# Mutating a helical minibinder against a DUF2188 protein

The target was a DUF2188 domain-containing protein from Burkholderiales: MATTLRHRSTDIVTLEEGERIADKCVPGDIALVQEDGGWWTHFIGDDGSVESYDEAYPTYNQALWAAKAAAEYTSSTED

The starting binder had 74 residues: SNEELEEEKMDAMLPVAVEYGLMVAEKKMSEGEMQKVIEKLEEEARNMGVQEENVEGLVMILKLIVKLALKRMQ

In silico complex, binder last:
Amino acid sequence: MATTLRHRSTDIVTLEEGERIADKCVPGDIALVQEDGGWWTHFIGDDGSVESYDEAYPTYNQALWAAKAAAEYTSSTED
Amino acid sequence: SNEELEEEKMDAMLPVAVEYGLMVAEKKMSEGEMQKVIEKLEEEARNMGVQEENVEGLVMILKLIVKLALKRMQ
């Protein structure tokens, strides 16, 4: 079951193995997905597009800190 | 515990990494200039006692913020 943490008006959604972004996420979310020994961040755009960064984080906590940093940046640039 | 202390150090350093990434993007720093900013971030984290694996995590955060900020500026 996917878990969601809300930070700075952004939902950070941690997916379990086999779960899909399209099923669990909405525009504005950041998805954390574990693949092949690393944690990947995915940014769901307002048009539903998914942008993935090309670096994997070695631990869940590092990916979570990165997602929180991205959410903080997004919040600081809103009005 | 040591884990709680590490989280406190990371809570203090996360905003620093974001600020440095924003500075790199705003000034459109070269890779060499960005590397100097990275080294400064690493030094500050190490001086605070952040564990090496988490120092690497802070650098990754800086790079992420640079990418996000540059994309927004376009």

The site centered on a target helix where small Ala66, Ala69 and Ala70 lay between bulky Trp65 and Tyr73. Target strands added Phe43 and Glu51, and a loop added Tyr53 and Tyr57. Binder helix 1 lay against the target helix, while helix 3 also reached the strands and loop.

All structures were computed models of the complex, and all outcomes were predictions drawn from them. Each candidate was made from, and compared with, the best design so far, called the template. Residues below belong to the binder unless assigned to the target.

## Candidate 1

Mutating arginine 72 to histidine left the ranking about the same. Arg72, near the end of helix 3, had rested on target Thr77, whereas the shorter histidine only grazed target Tyr73. The Thr77 contact appeared dispensable.

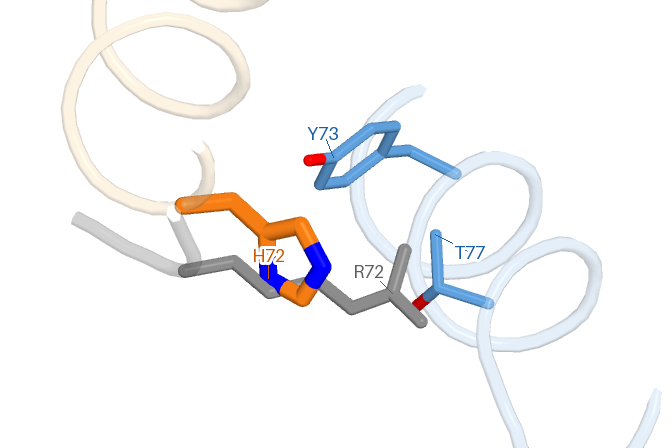
Arginine 72 (gray) to histidine (orange), with target Tyr73 and Thr77 (blue). In every panel, a dashed line is a polar contact in that particular model; the text follows the consensus of the predictions, so the two can differ.

## Candidate 2

Lysine 67 to valine had little predicted effect. Valine kept this helix 3 position against target Tyr53 but gave up the salt bridge to target Asp54, while Met60 picked up target Pro58.

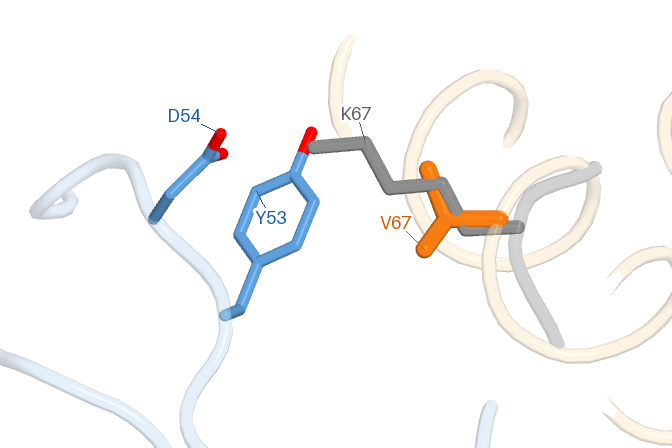
Lysine 67 to valine, with target Tyr53 and Asp54.

## Candidate 3

Methionine 60 to histidine, together with leucine 64 to isoleucine, was predicted to bind worse. On helix 3, Met60 had touched target Tyr57, and Leu64 had nestled among target Phe43, Tyr53 and Ala66. The mutant could not be placed reliably. Either histidine's polarity or isoleucine's different branching may have disturbed this hydrophobic patch.

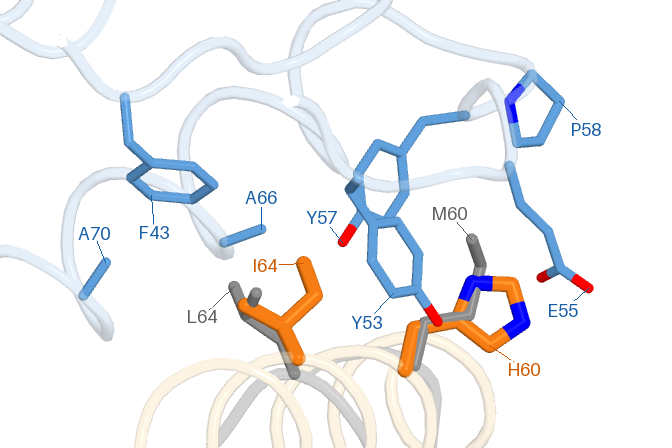
Methionine 60 to histidine and leucine 64 to isoleucine, with target Phe43, Tyr53, Tyr57 and Ala66.

## Candidate 4

Changing lysine 67 to arginine and arginine 72 to lysine produced a similar rank. Both positive charges remained. Arg67 preserved the contacts with target Tyr53 and Asp54, while Lys72 left target Thr77 and merely brushed target Tyr73.

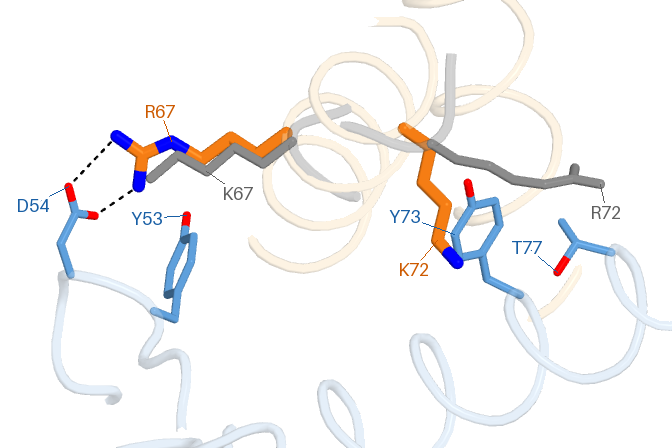
Lysine 67 to arginine and arginine 72 to lysine, with target Tyr53, Asp54, Tyr73 and Thr77.

## Candidate 5

With asparagine 54 mutated to aspartate, the modelled interaction was essentially unchanged. Asn54, early in helix 3, had leaned on target Trp65, but the charged aspartate found no lasting partner. Arg72 also slipped off target Thr77, suggesting that neither contact mattered much here.

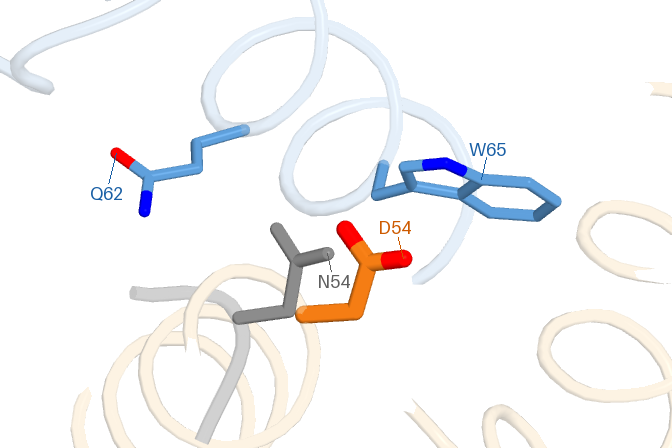
Asparagine 54 to aspartate, with target Gln62 and Trp65.

## Candidate 6

Isoleucine 61 to methionine, paired with leucine 68 to tyrosine, ranked lower. From helix 3, Ile61 had covered target Trp65 and Ala66, and Leu68 target Ala70 and Tyr73. No dependable model of the new complex emerged. Alanines let helices approach closely, so tyrosine may have been too bulky, but neither mutation was tested alone.

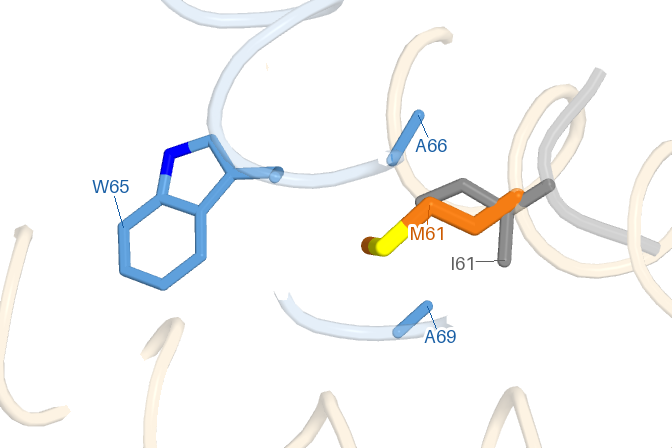
Isoleucine 61 to methionine, with target Trp65, Ala66 and Ala69.

## Candidate 7

Leucine 64 to alanine with lysine 71 to methionine brought a predicted loss. The binder's placement became uncertain. Alanine removed most of a hydrophobic side chain, and neutral methionine could not reproduce Lys71's salt bridge to target Glu51. Either could have contributed.

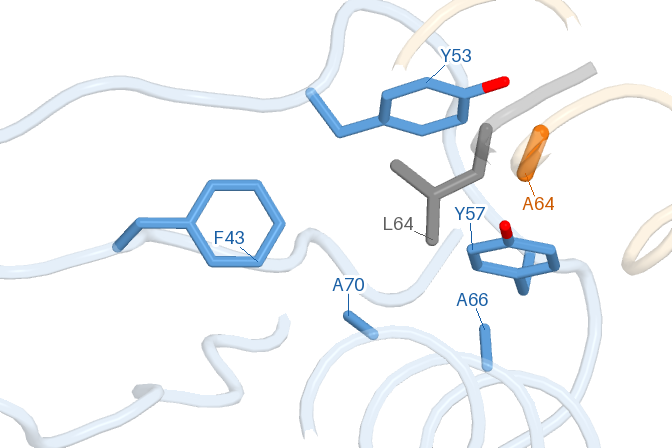
Leucine 64 to alanine, with target Phe43, Tyr53 and Ala66.

## Candidate 8

Lysine 67 to histidine was predicted to bind far better, and this candidate became the template. His67 stayed against target Tyr53, the salt bridge to target Asp54 disappeared, and Met60 reached target Pro58. Valine had produced the same changes without benefit, so the contacts alone did not explain the gain. Perhaps histidine's flat ring suited the tyrosine better than lysine, arginine or valine did.

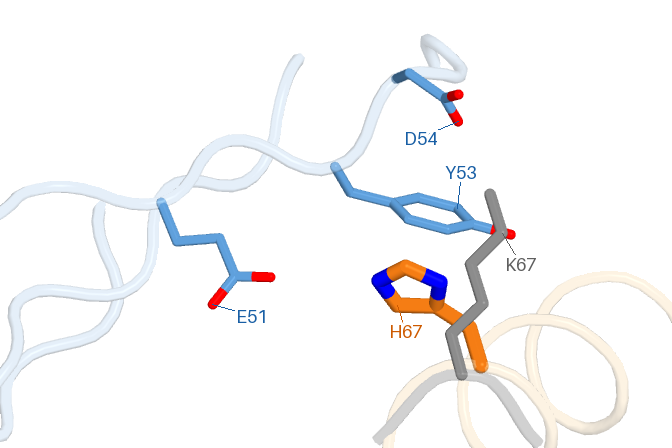
Lysine 67 to histidine, with target Glu51, Tyr53 and Asp54.

## Candidate 9

Leucine 22 to methionine gave a large predicted gain and was carried forward with His67. Both side chains met target Tyr73 from helix 1, but now Val18 touched that ring too. Flexible, unbranched methionine may have let the helix settle more snugly against it.

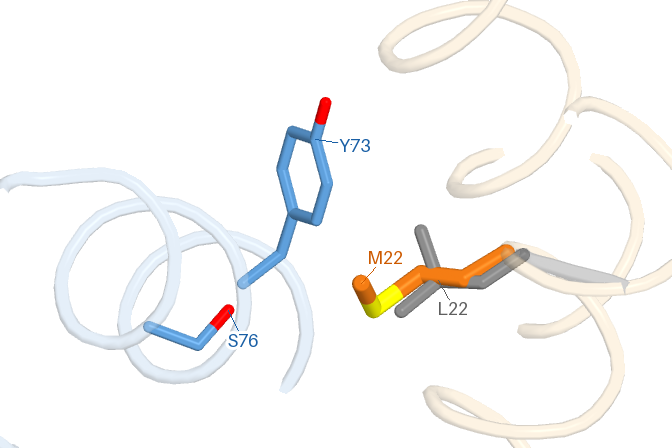
Leucine 22 to methionine, with target Tyr73 and Ser76.

## Candidate 10

Mutating leucine 64 to lysine and lysine 71 to aspartate made the modelled interaction much weaker. Lys64 kept target Tyr53 but traded target Ala66 for Tyr57, and the salt bridge from position 71 to target Glu51 vanished. A charge in the hydrophobic patch and an acid near a glutamate were both plausible costs.

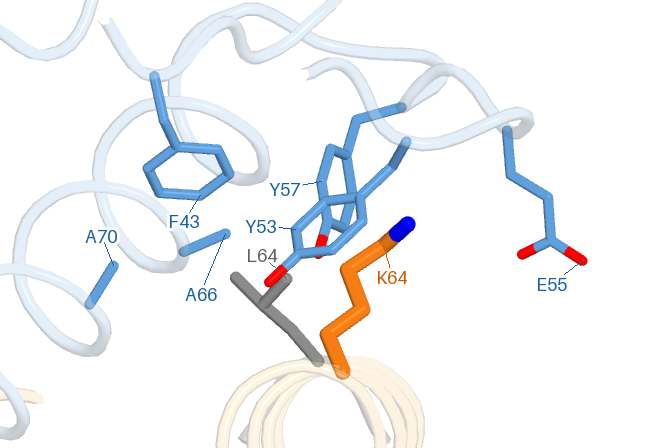
Leucine 64 to lysine, with target Tyr53, Tyr57 and Ala66.

## Candidate 11

On its own, leucine 64 to alanine ranked far lower. Alanine still touched target Tyr53 but fell short of target Ala66. Leu68 also lost target Ala70, and hydrogen bonds to target Asn61 and Gln62 disappeared. Leucine's bulk apparently helped seat much of helix 3.

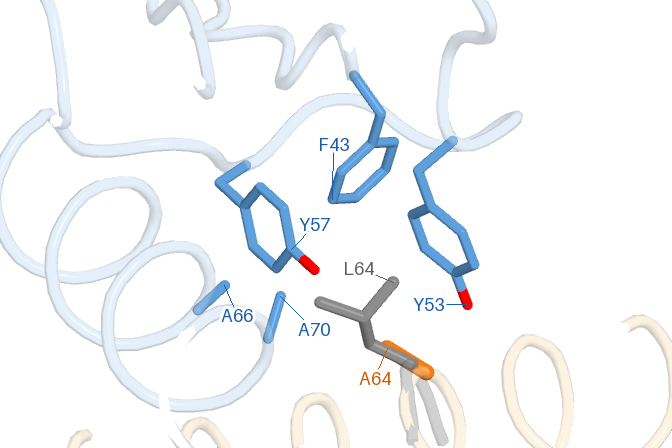
Leucine 64 to alanine, with target Tyr53, Ala66 and Ala70.

## Candidate 12

Glutamate 7 to tryptophan plus arginine 72 to histidine had a roughly neutral predicted effect, and neither was kept. On helix 1, Glu7 had touched only target Trp65; tryptophan added target Asn61 and Leu64, and Asp11 formed a salt bridge with target Lys68. However, position 72 lost its hydrogen bond to the backbone of target Thr77, and Leu14 left target Ala69 and Glu72. Gains and losses may have cancelled.

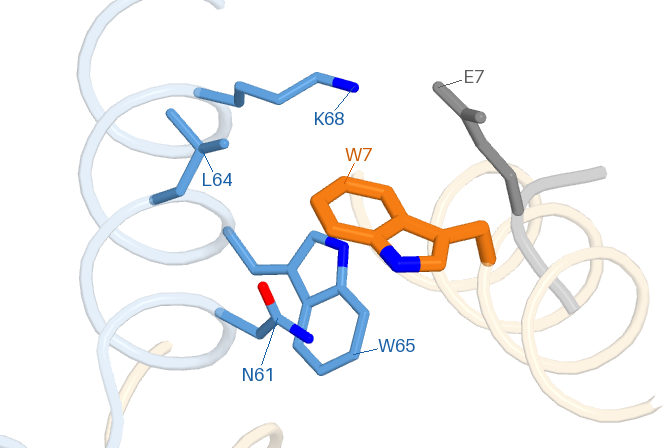
Glutamate 7 to tryptophan, with target Asn61, Leu64, Trp65 and Lys68.

## Candidate 13

Leucine 64 to glycine caused a large predicted loss. Where leucine had engaged target Tyr53 and Ala66, glycine scarcely reached the tyrosine. As with alanine, missing hydrophobic bulk was the likely cause, and glycine may also have loosened the helix.

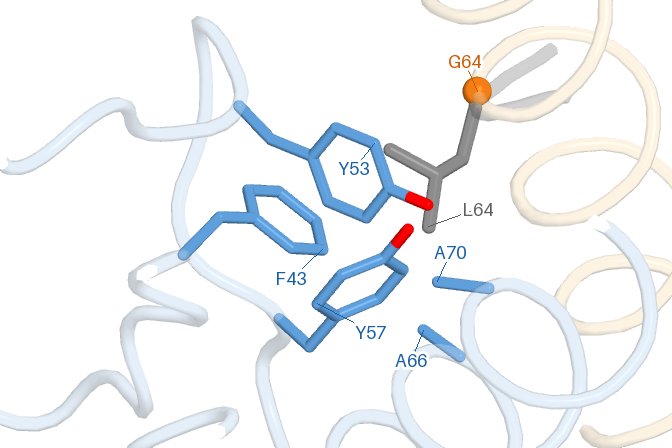
Leucine 64 to glycine, with target Phe43, Tyr53 and Ala66.

## Candidate 14

Leucine 14 to tryptophan was predicted to bind far worse. Leu14, on helix 1, had spanned target Trp65, Lys68, Ala69 and Glu72, and tryptophan kept all but the lysine. On either side, Glu7 lost target Trp65 and Val18 lost target Tyr73, as though the large ring had propped the helices apart.

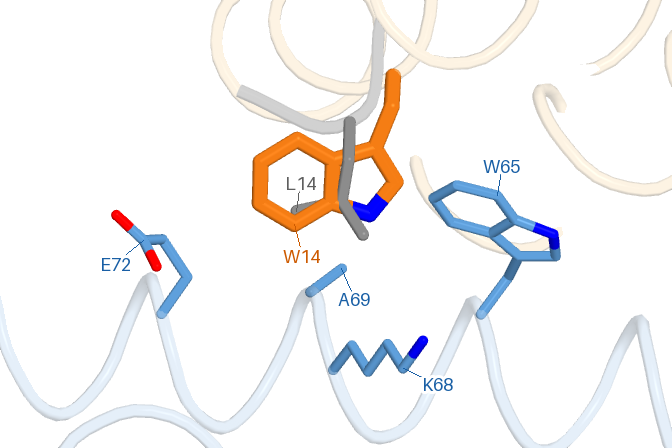
Leucine 14 to tryptophan, with target Trp65, Lys68, Ala69 and Glu72.

## Candidate 15

Glutamate 7 to asparagine with aspartate 11 to glutamate ranked higher, and both mutations entered the template. Asn7 replaced packing against target Trp65 with a hydrogen bond. Asp11 had hardly met that tryptophan, whereas the longer Glu11 formed a salt bridge with target Lys68, although it also approached the negative target Glu72. The new polar contacts probably outweighed that repulsion, but their shares could not be separated.

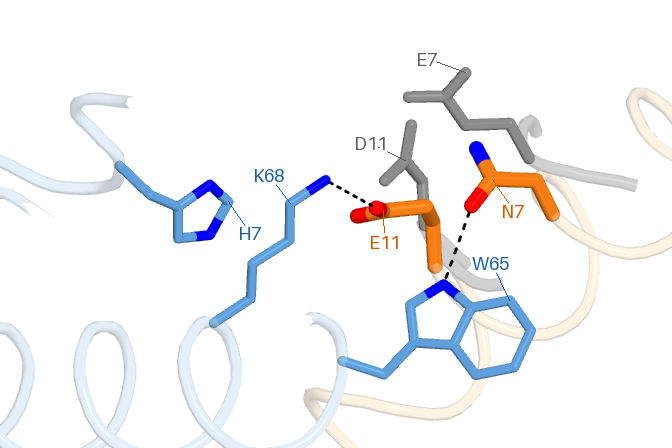
Glutamate 7 to asparagine and aspartate 11 to glutamate, with target Trp65 and Lys68.

## Candidate 16

For valine 18 to tyrosine, the predicted effect was strongly negative. Tyrosine kept target Tyr73 and gained a hydrogen bond to target Ser76, but lost target Ala69. The polar contacts of Asn7 and Glu11 also broke, suggesting that the larger side chain displaced helix 1.

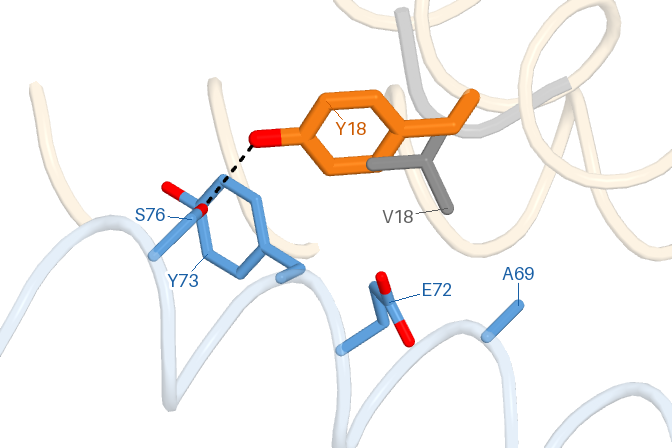
Valine 18 to tyrosine, with target Ala69, Tyr73 and Ser76.

## Candidate 17

Asparagine 7 to leucine weakened the modelled interaction. Leucine lay against target Trp65 without the hydrogen bond, and Glu11 lost its salt bridge to target Lys68. Leu14 regained target Ala69 and Glu72, but the added packing apparently did not repay the lost polar contacts.

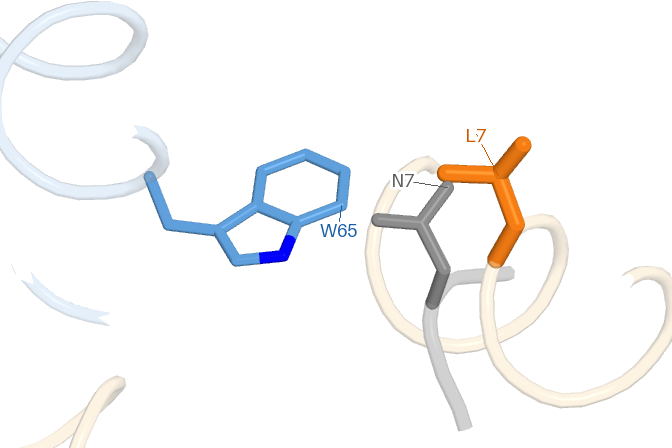
Asparagine 7 to leucine, with target Trp65.

## The final design and the target's preferences

Candidate 15 was the best overall: SNEELENEKMEAMLPVAVEYGMMVAEKKMSEGEMQKVIEKLEEEARNMGVQEENVEGLVMILKLIVHLALKRMQ

It carried Asn7, Glu11, Met22 and His67, ranked far above the start, and had a confidently predicted interface.

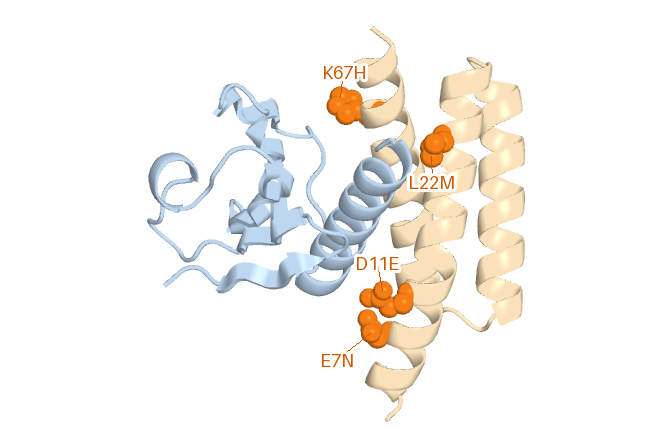
The final complex, with the target in pale blue, the binder in pale orange and the mutated side chains as orange spheres.

The predictions favored a core of medium-sized hydrophobic side chains. Leu64, facing target Phe43, Tyr53 and Ala66, was the clearest case, since every candidate that replaced it ranked lower. Leu14 and Val18 fitted along the target helix, as did Ile61 and Leu68, which were tested only together. The largest predicted gains came beside target tyrosines, with histidine at 67 against Tyr53 and methionine at 22 against Tyr73.

Around this core, the predictions favored polar partners: Asn7 for target Trp65, Glu11 for target Lys68 and possibly Lys71, never mutated alone, for target Glu51. Positions 54 and 72 tolerated the mutations tried. The models argued against shrinking position 64, against large aromatic rings at 14 or 18 and, less certainly, against a charge at 64 or an acid at 71.